The target, a DUF7344 domain-containing protein from Haloprofundus: MSSVRTPLDAENEPTLTELFDALADERRRRILDAVERADPRLPVALLANALAPDDADEDDVRTLRVSLVHSHLPRLDDAGLLSYDRDDRVVSSTPTTTRALSVVDAGREVPR

The starting design, a 67-residue minibinder: SNFTKEEAAEKIQAGLEFLLSEAKAMTPEEIDEALTSFARFSHDLDPGLDVAEVKREARAEVEKVLN

The site joins two mostly helical stretches of the target. Leu16, Leu19, Phe20, Leu23 and Ala24 form a nonpolar surface with Val103 and Val104, bordered by charged residues including Asp21, Arg29 and Arg99. The binder covers it with its first two helices. All structures and binding effects here are computed rather than measured, and they may be mistaken.

Every change is made to the binder, and each round is compared with the baseline, the best design up to that point.

## Round 1: positions 41 and 45

The changes are Phe41 to Met and Leu45 to Ala, both in helix 2. Phe41 sits against target Phe20, Leu23, Val103 and Val104, while Leu45 grazes target Arg29. Predicted affinity decreases, and the starting design remains the baseline. The variant cannot be placed reliably on the target. Lost nonpolar bulk is a plausible cause, though neither change is tested alone.

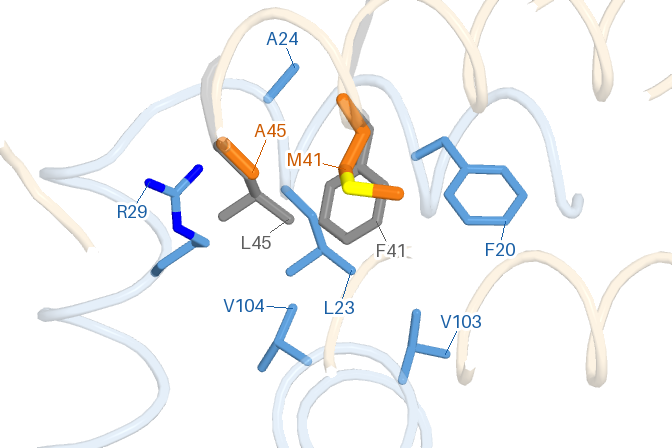
Phe41 to Met and Leu45 to Ala on the earlier design's pose, with old side chains gray, new ones orange, and target residues, including Phe20, Leu23 and Arg29, blue. These views use one predicted model apiece and draw its polar contacts as dashes; the description keeps to bonds found in a majority of the models.

## Round 2: positions 38 and 41

Phe38 to Leu and Phe41 to Leu replace two helix 2 rings that both meet target Phe20. The pair is predicted to be harmful and is dropped. No dependable binding arrangement emerges. Leucine is still hydrophobic, which suggests that size or shape matters at one or both positions.

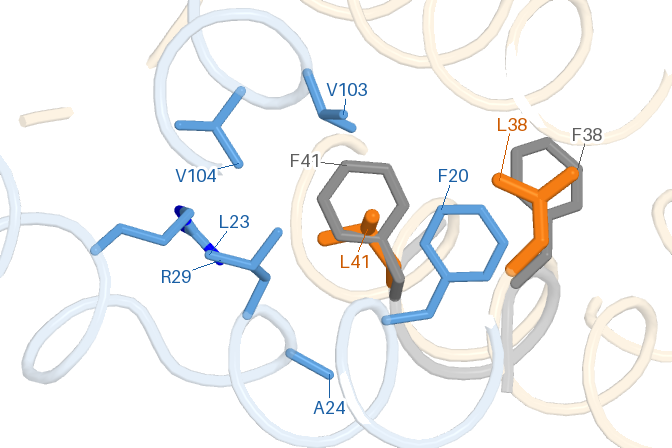
Phe38 to Leu and Phe41 to Leu, with target Phe20, Leu23, Val103 and Val104.

## Round 3: positions 11 and 44

Lys11 to Glu is combined with Asp44 to Pro. In helix 1, Lys11 touches target Val104, hydrogen-bonds to its backbone and forms a salt bridge with target Asp105. In helix 2, Asp44 touches target Ala24 and pairs with target Arg29. The modelled interaction gets weaker, so the baseline stands. The new contacts are uncertain, but glutamate could repel target Asp105, and proline could distort the helix.

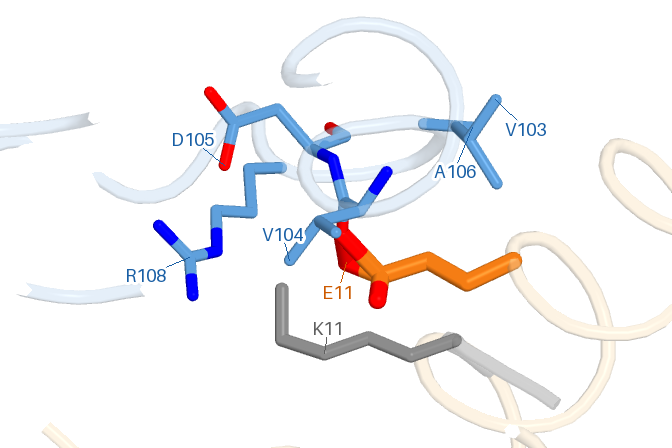
Lys11 to Glu, with target Val104, Asp105 and Arg108.

## Round 4: position 3

Phe3 to Gln alters a residue at the start of helix 1 that only brushes target Arg29. The change is expected to enhance affinity and enters the baseline. Gln3 has no lasting target contact, and binder Lys11 loses its salt bridge to target Asp105. The contacts do not explain the gain.

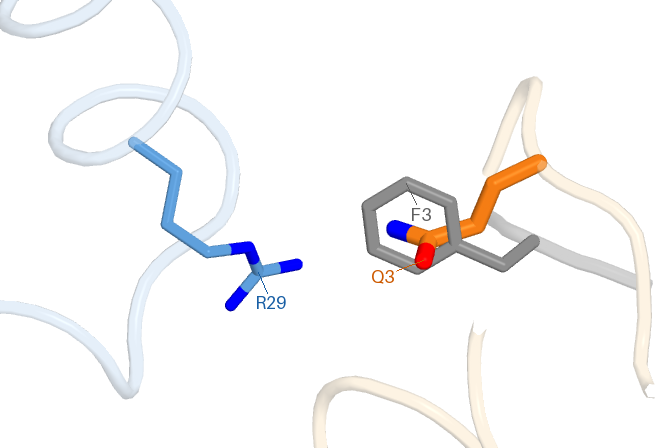
Phe3 to Gln, with target Arg29.

## Round 5: position 17

Glu17 to Phe puts a ring at a helix 1 position with no consistent target contact. It is expected to reduce affinity and is not kept. The variant's placement is uncertain, so contacts offer no explanation, although an exposed ring might encourage competing arrangements.

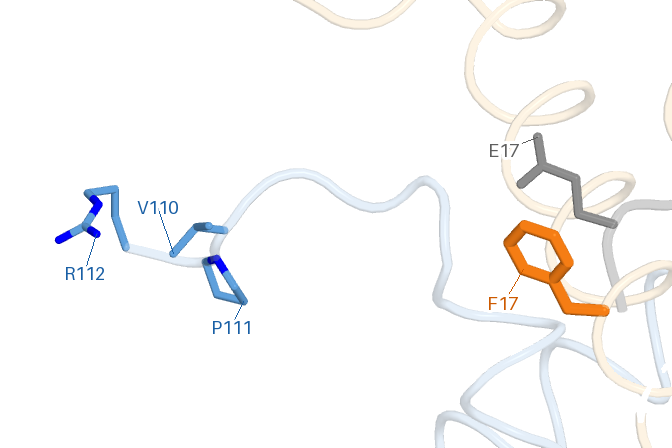
Glu17 to Phe, with target Val110, Pro111 and Arg112.

## Round 6: position 44

The change is Asp44 to Ser. In the current baseline, the aspartate touches target Ala24, hydrogen-bonds to the backbone of target Glu26 and forms a salt bridge with target Arg29. Predicted affinity increases, and Ser44 is carried forward. Serine keeps the Ala24 contact and hydrogen-bonds to Arg29. Because the target also has Asp25 and Glu26 at this edge, a neutral polar group may suit it better than another acid.

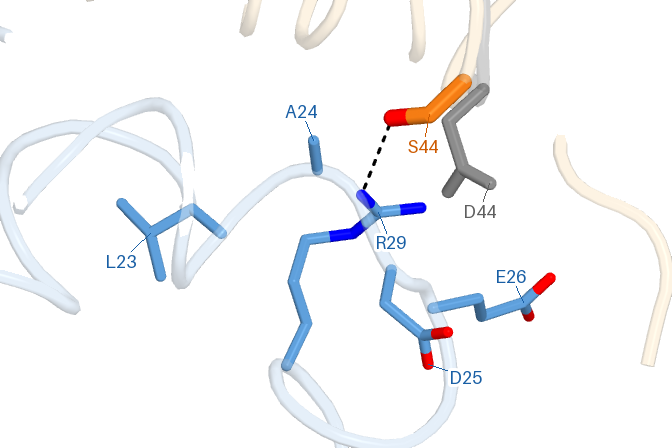
Asp44 to Ser, with target Ala24, Asp25, Glu26 and Arg29.

## Round 7: position 10

Glu10 to Arg reverses the charge of a helix 1 residue that makes no persistent contact with the target. Predicted affinity is essentially unchanged, and the baseline keeps Glu10. The arginine finds no regular partner either, which probably accounts for the result.

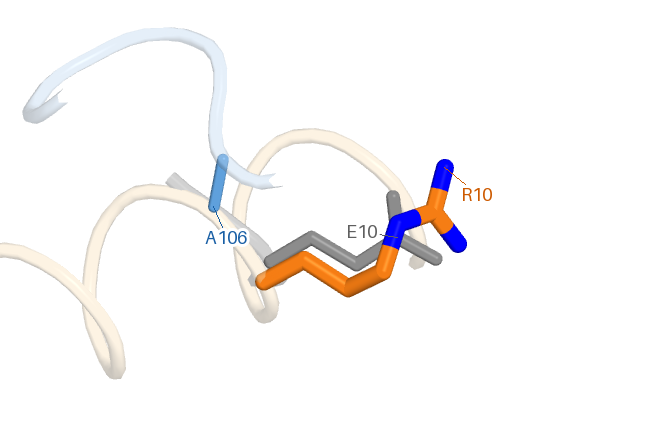
Glu10 to Arg, with target Ala106.

## Round 8: positions 14 and 38

Ala14 to Thr accompanies Phe38 to Met. Ala14, in helix 1, lightly touches target Val103, and Phe38 rests against target Phe20. The pair is predicted to be harmless, but brings no gain and is set aside. Thr14 meets Val103 more fully and Met38 still reaches Phe20, while binder Leu19 loses contact with that ring. Small gains and losses may cancel, and position 38 appears not to require an aromatic residue.

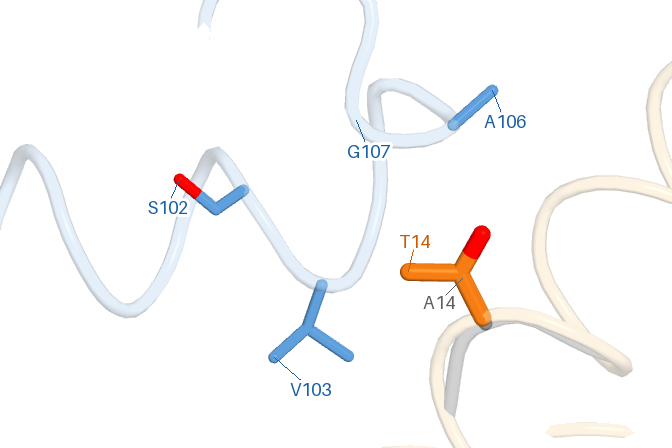
Ala14 to Thr, with target Ser102, Val103 and Ala106.

## Round 9: positions 25 and 44

This round pairs Ala25 to Asp with Ser44 to Asp. Ala25, late in helix 1, has no regular target partner, whereas Ser44 engages target Ala24 and Arg29. The modelled interaction weakens, and both changes are discarded. Binder Asp25 makes no lasting contact, Asp44 regains the salt bridge to Arg29, and binder Ala34 picks up target Leu16. The result agrees with the preference for serine in round 6, though the added charge at position 25 may contribute.

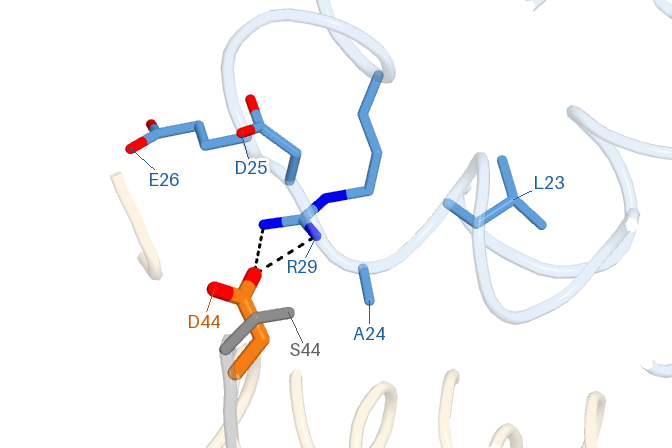
Ser44 to Asp, with target Ala24, Asp25, Glu26 and Arg29.

## Round 10: position 41

Phe41 to Trp enlarges the ring that now lies against target Phe20, Leu23, Ala24 and Val104. The modelled interaction stays about as strong, so Phe41 remains. Tryptophan reaches the same residues, while binder Leu19 loses its contact with target Phe20. This surface seems to accommodate a larger aromatic group without rewarding it.

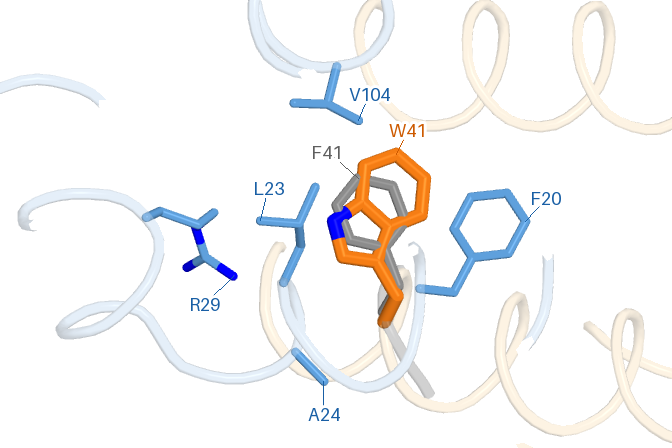
Phe41 to Trp, with target Phe20, Leu23, Ala24 and Val104.

## Round 11: positions 18 and 44

Phe18 to Lys is made together with Ser44 to Ala. From helix 1, Phe18 covers target Leu16, Leu19 and Val103, while Ser44 hydrogen-bonds to target Arg29. The combination is predicted to be harmful and is not adopted. Lys18 retains Leu16 and Val103 but loses target Leu19, and Ala44 touches only target Ala24. The cost could come from a charge on a nonpolar patch, the missing hydrogen bond, or both.

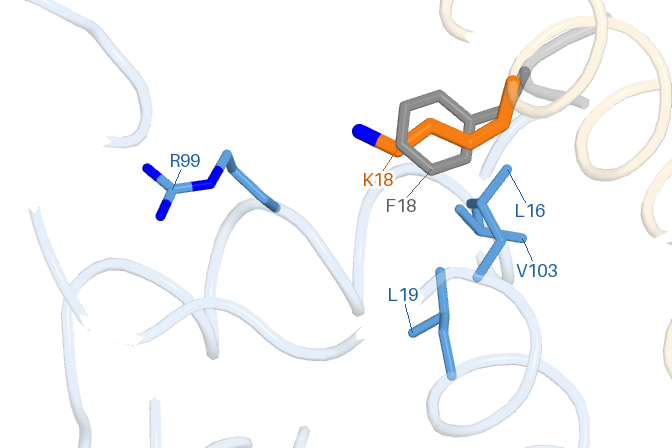
Phe18 to Lys, with target Leu16, Leu19, Arg99 and Val103.

## Round 12: positions 38 and 41

Phe38 to Val and Phe41 to Gln replace both rings that contact target Phe20, with Phe41 also covering target Leu23, Ala24 and Val104. Predicted affinity decreases sharply, and the baseline is retained. The variant has no well-defined position on the target. A short valine and a polar glutamine probably cover this hydrophobic center poorly, in line with round 2.

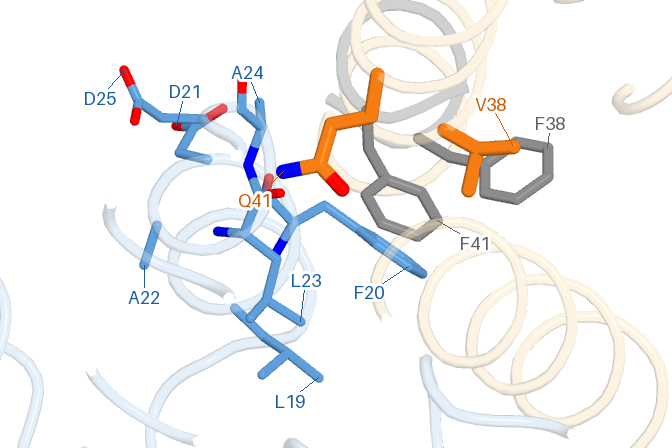
Phe38 to Val and Phe41 to Gln on the earlier design's pose, with target Phe20, Leu23 and Ala24.

## Round 13: positions 10 and 37

Glu10 to Arg returns alongside Ser37 to Ala. Glu10 has no stable partner on the target. Ser37, in helix 2, touches target Thr17 and Phe20 and hydrogen-bonds to target Asp21. The modelled interaction gets stronger, and both changes join the baseline.

Ala37 keeps only the Thr17 contact, and Arg10 still makes no lasting one. Since Arg10 alone is neutral in round 7, the gain likely depends on Ala37, by itself or in combination. The contacts do not account for it, but alanine favors helices and spares the cost of burying a hydroxyl.

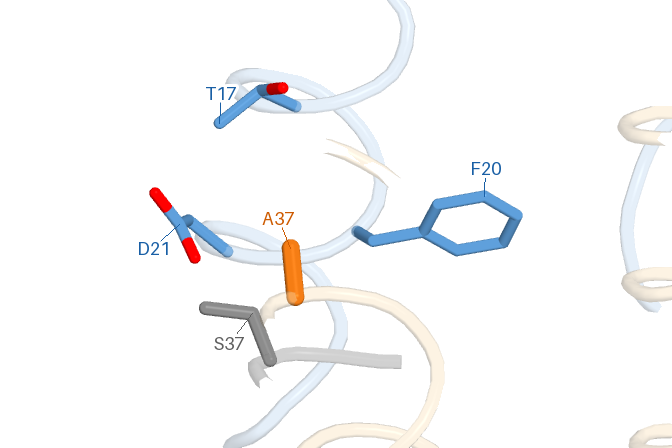
Ser37 to Ala, with target Thr17, Phe20 and Asp21.

## Round 14: position 18

Phe18 to Leu shrinks the side chain spanning target Leu16, Leu19 and Val103. Predicted affinity holds roughly level, and the baseline keeps Phe18. Leucine reaches only target Leu16, suggesting that the ring's other contacts add little net benefit.

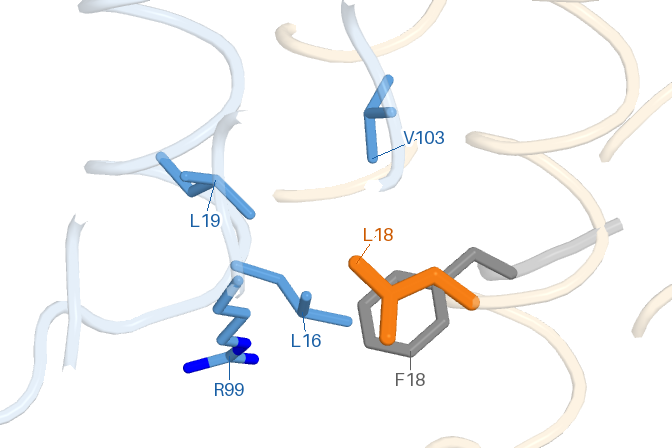
Phe18 to Leu, with target Leu16, Leu19 and Val103.

## Round 15: positions 11 and 18

Lys11 to Val is combined with Phe18 to Leu. Lys11 lies against target Val104 and Asp105, and Phe18 against target Leu16, Leu19 and Val103. Together the changes are predicted to be helpful, and the variant becomes the baseline.

Val11 meets target Val103 and Val104, while Leu18 again touches only target Leu16. Along helix 1, Glu7 now reaches target Gly107, Arg10 hydrogen-bonds to the backbone of target Ala106, and Ala14 settles against target Val103. Binder Leu19 and Phe41 lose contact with target Phe20 and Val104, respectively. Leu18 alone is neutral, so the likely source is the nonpolar fit of Val11 to the two target valines, perhaps assisted by the smaller residue at 18.

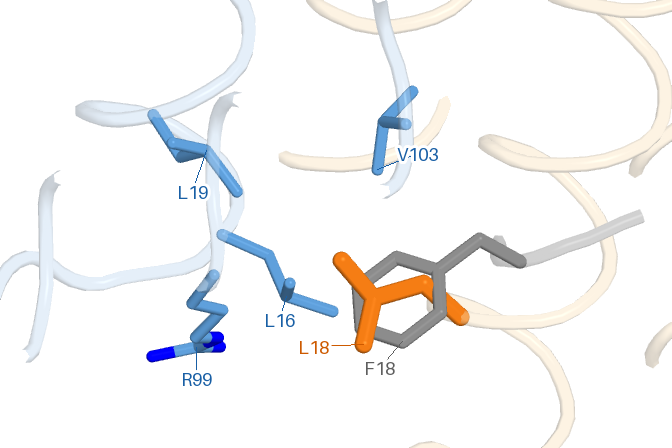
Phe18 to Leu, with target Leu16, Leu19, Arg99 and Val103.

## Round 16: positions 7 and 22

Glu7 to Gln and Glu22 to Gln remove two charges from helix 1. Glu7 touches target Gly107, while Glu22 touches target Leu16 and forms a salt bridge with target Arg99. Little difference in affinity is expected, and the glutamates stay. The glutamines preserve the Gly107 and Leu16 contacts without the salt bridge, which suggests that it contributes little.

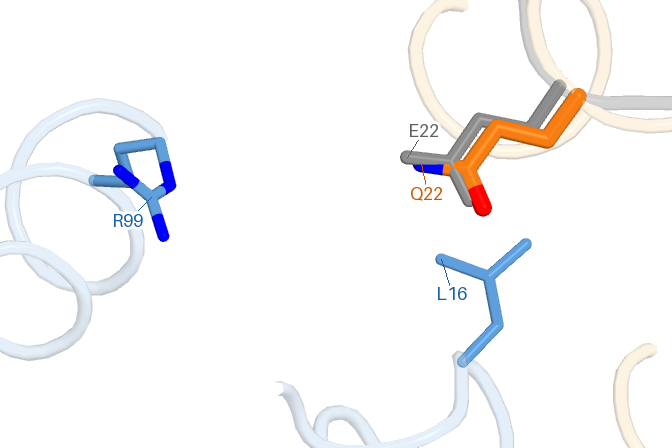
Glu22 to Gln, with target Leu16 and Arg99.

## Round 17: positions 18 and 22

Leu18 to Met and Glu22 to Ala alter two neighbors of target Leu16, the second also paired with target Arg99. The modelled interaction is about the same, leaving the baseline in place. Met18 extends across target Leu16, Leu19 and Val103, whereas Ala22 loses the salt bridge and only skims Leu16. These effects may offset each other, or both may be small, as rounds 14 and 16 suggest.

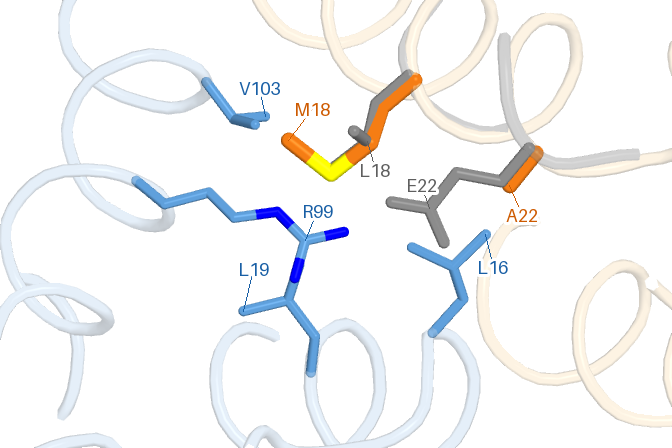
Leu18 to Met and Glu22 to Ala, with target Leu16, Leu19, Arg99 and Val103.

## The resulting design

The best design overall is the one from round 15: SNQTKEEAARVIQAGLELLLSEAKAMTPEEIDEALTAFARFSHSLDPGLDVAEVKREARAEVEKVLN

It carries Phe3 to Gln, Glu10 to Arg, Lys11 to Val, Phe18 to Leu, Ser37 to Ala and Asp44 to Ser. Its predicted affinity is far higher than that of the starting design, and its interface is modelled with confidence.

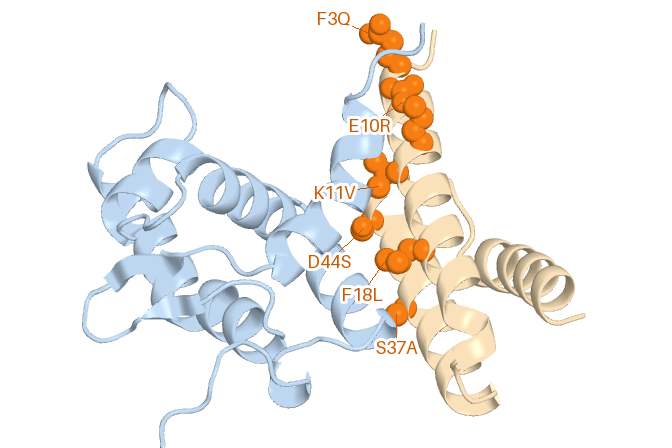
The final complex, with the target pale blue, the binder pale orange and side chains that differ from the start shown as orange spheres.

## What the target wants from a binder

The predictions favor large hydrophobic side chains on helix 2 at the center of the site. Binder Phe41 covers target Phe20, Leu23, Ala24 and Val103, and Trp is tolerated in its place. Position 38 meets target Phe20 with either Phe or Met. On either side, the favored residues are a small Ala37 against target Thr17 and a neutral, polar Ser44 that hydrogen-bonds to target Arg29.

On helix 1, the predictions favor Val11 against target Val103 and Val104, a small residue at 14, and a nonpolar residue at 18 over target Leu16, where Phe, Leu and Met all appear acceptable. Binder Leu19 and Met26 complete the cover of that leucine. Salt bridges at the rim seem dispensable.

The models disfavor shrinking positions 38 and 41 together, especially to Val and Gln, as well as Phe at 17 and Asp in place of Ser at 44. Glu at 11, Lys at 18, Asp at 25, Pro or Ala at 44, and Met at 41 with Ala at 45 also warrant caution, although the evidence against them comes only from paired changes.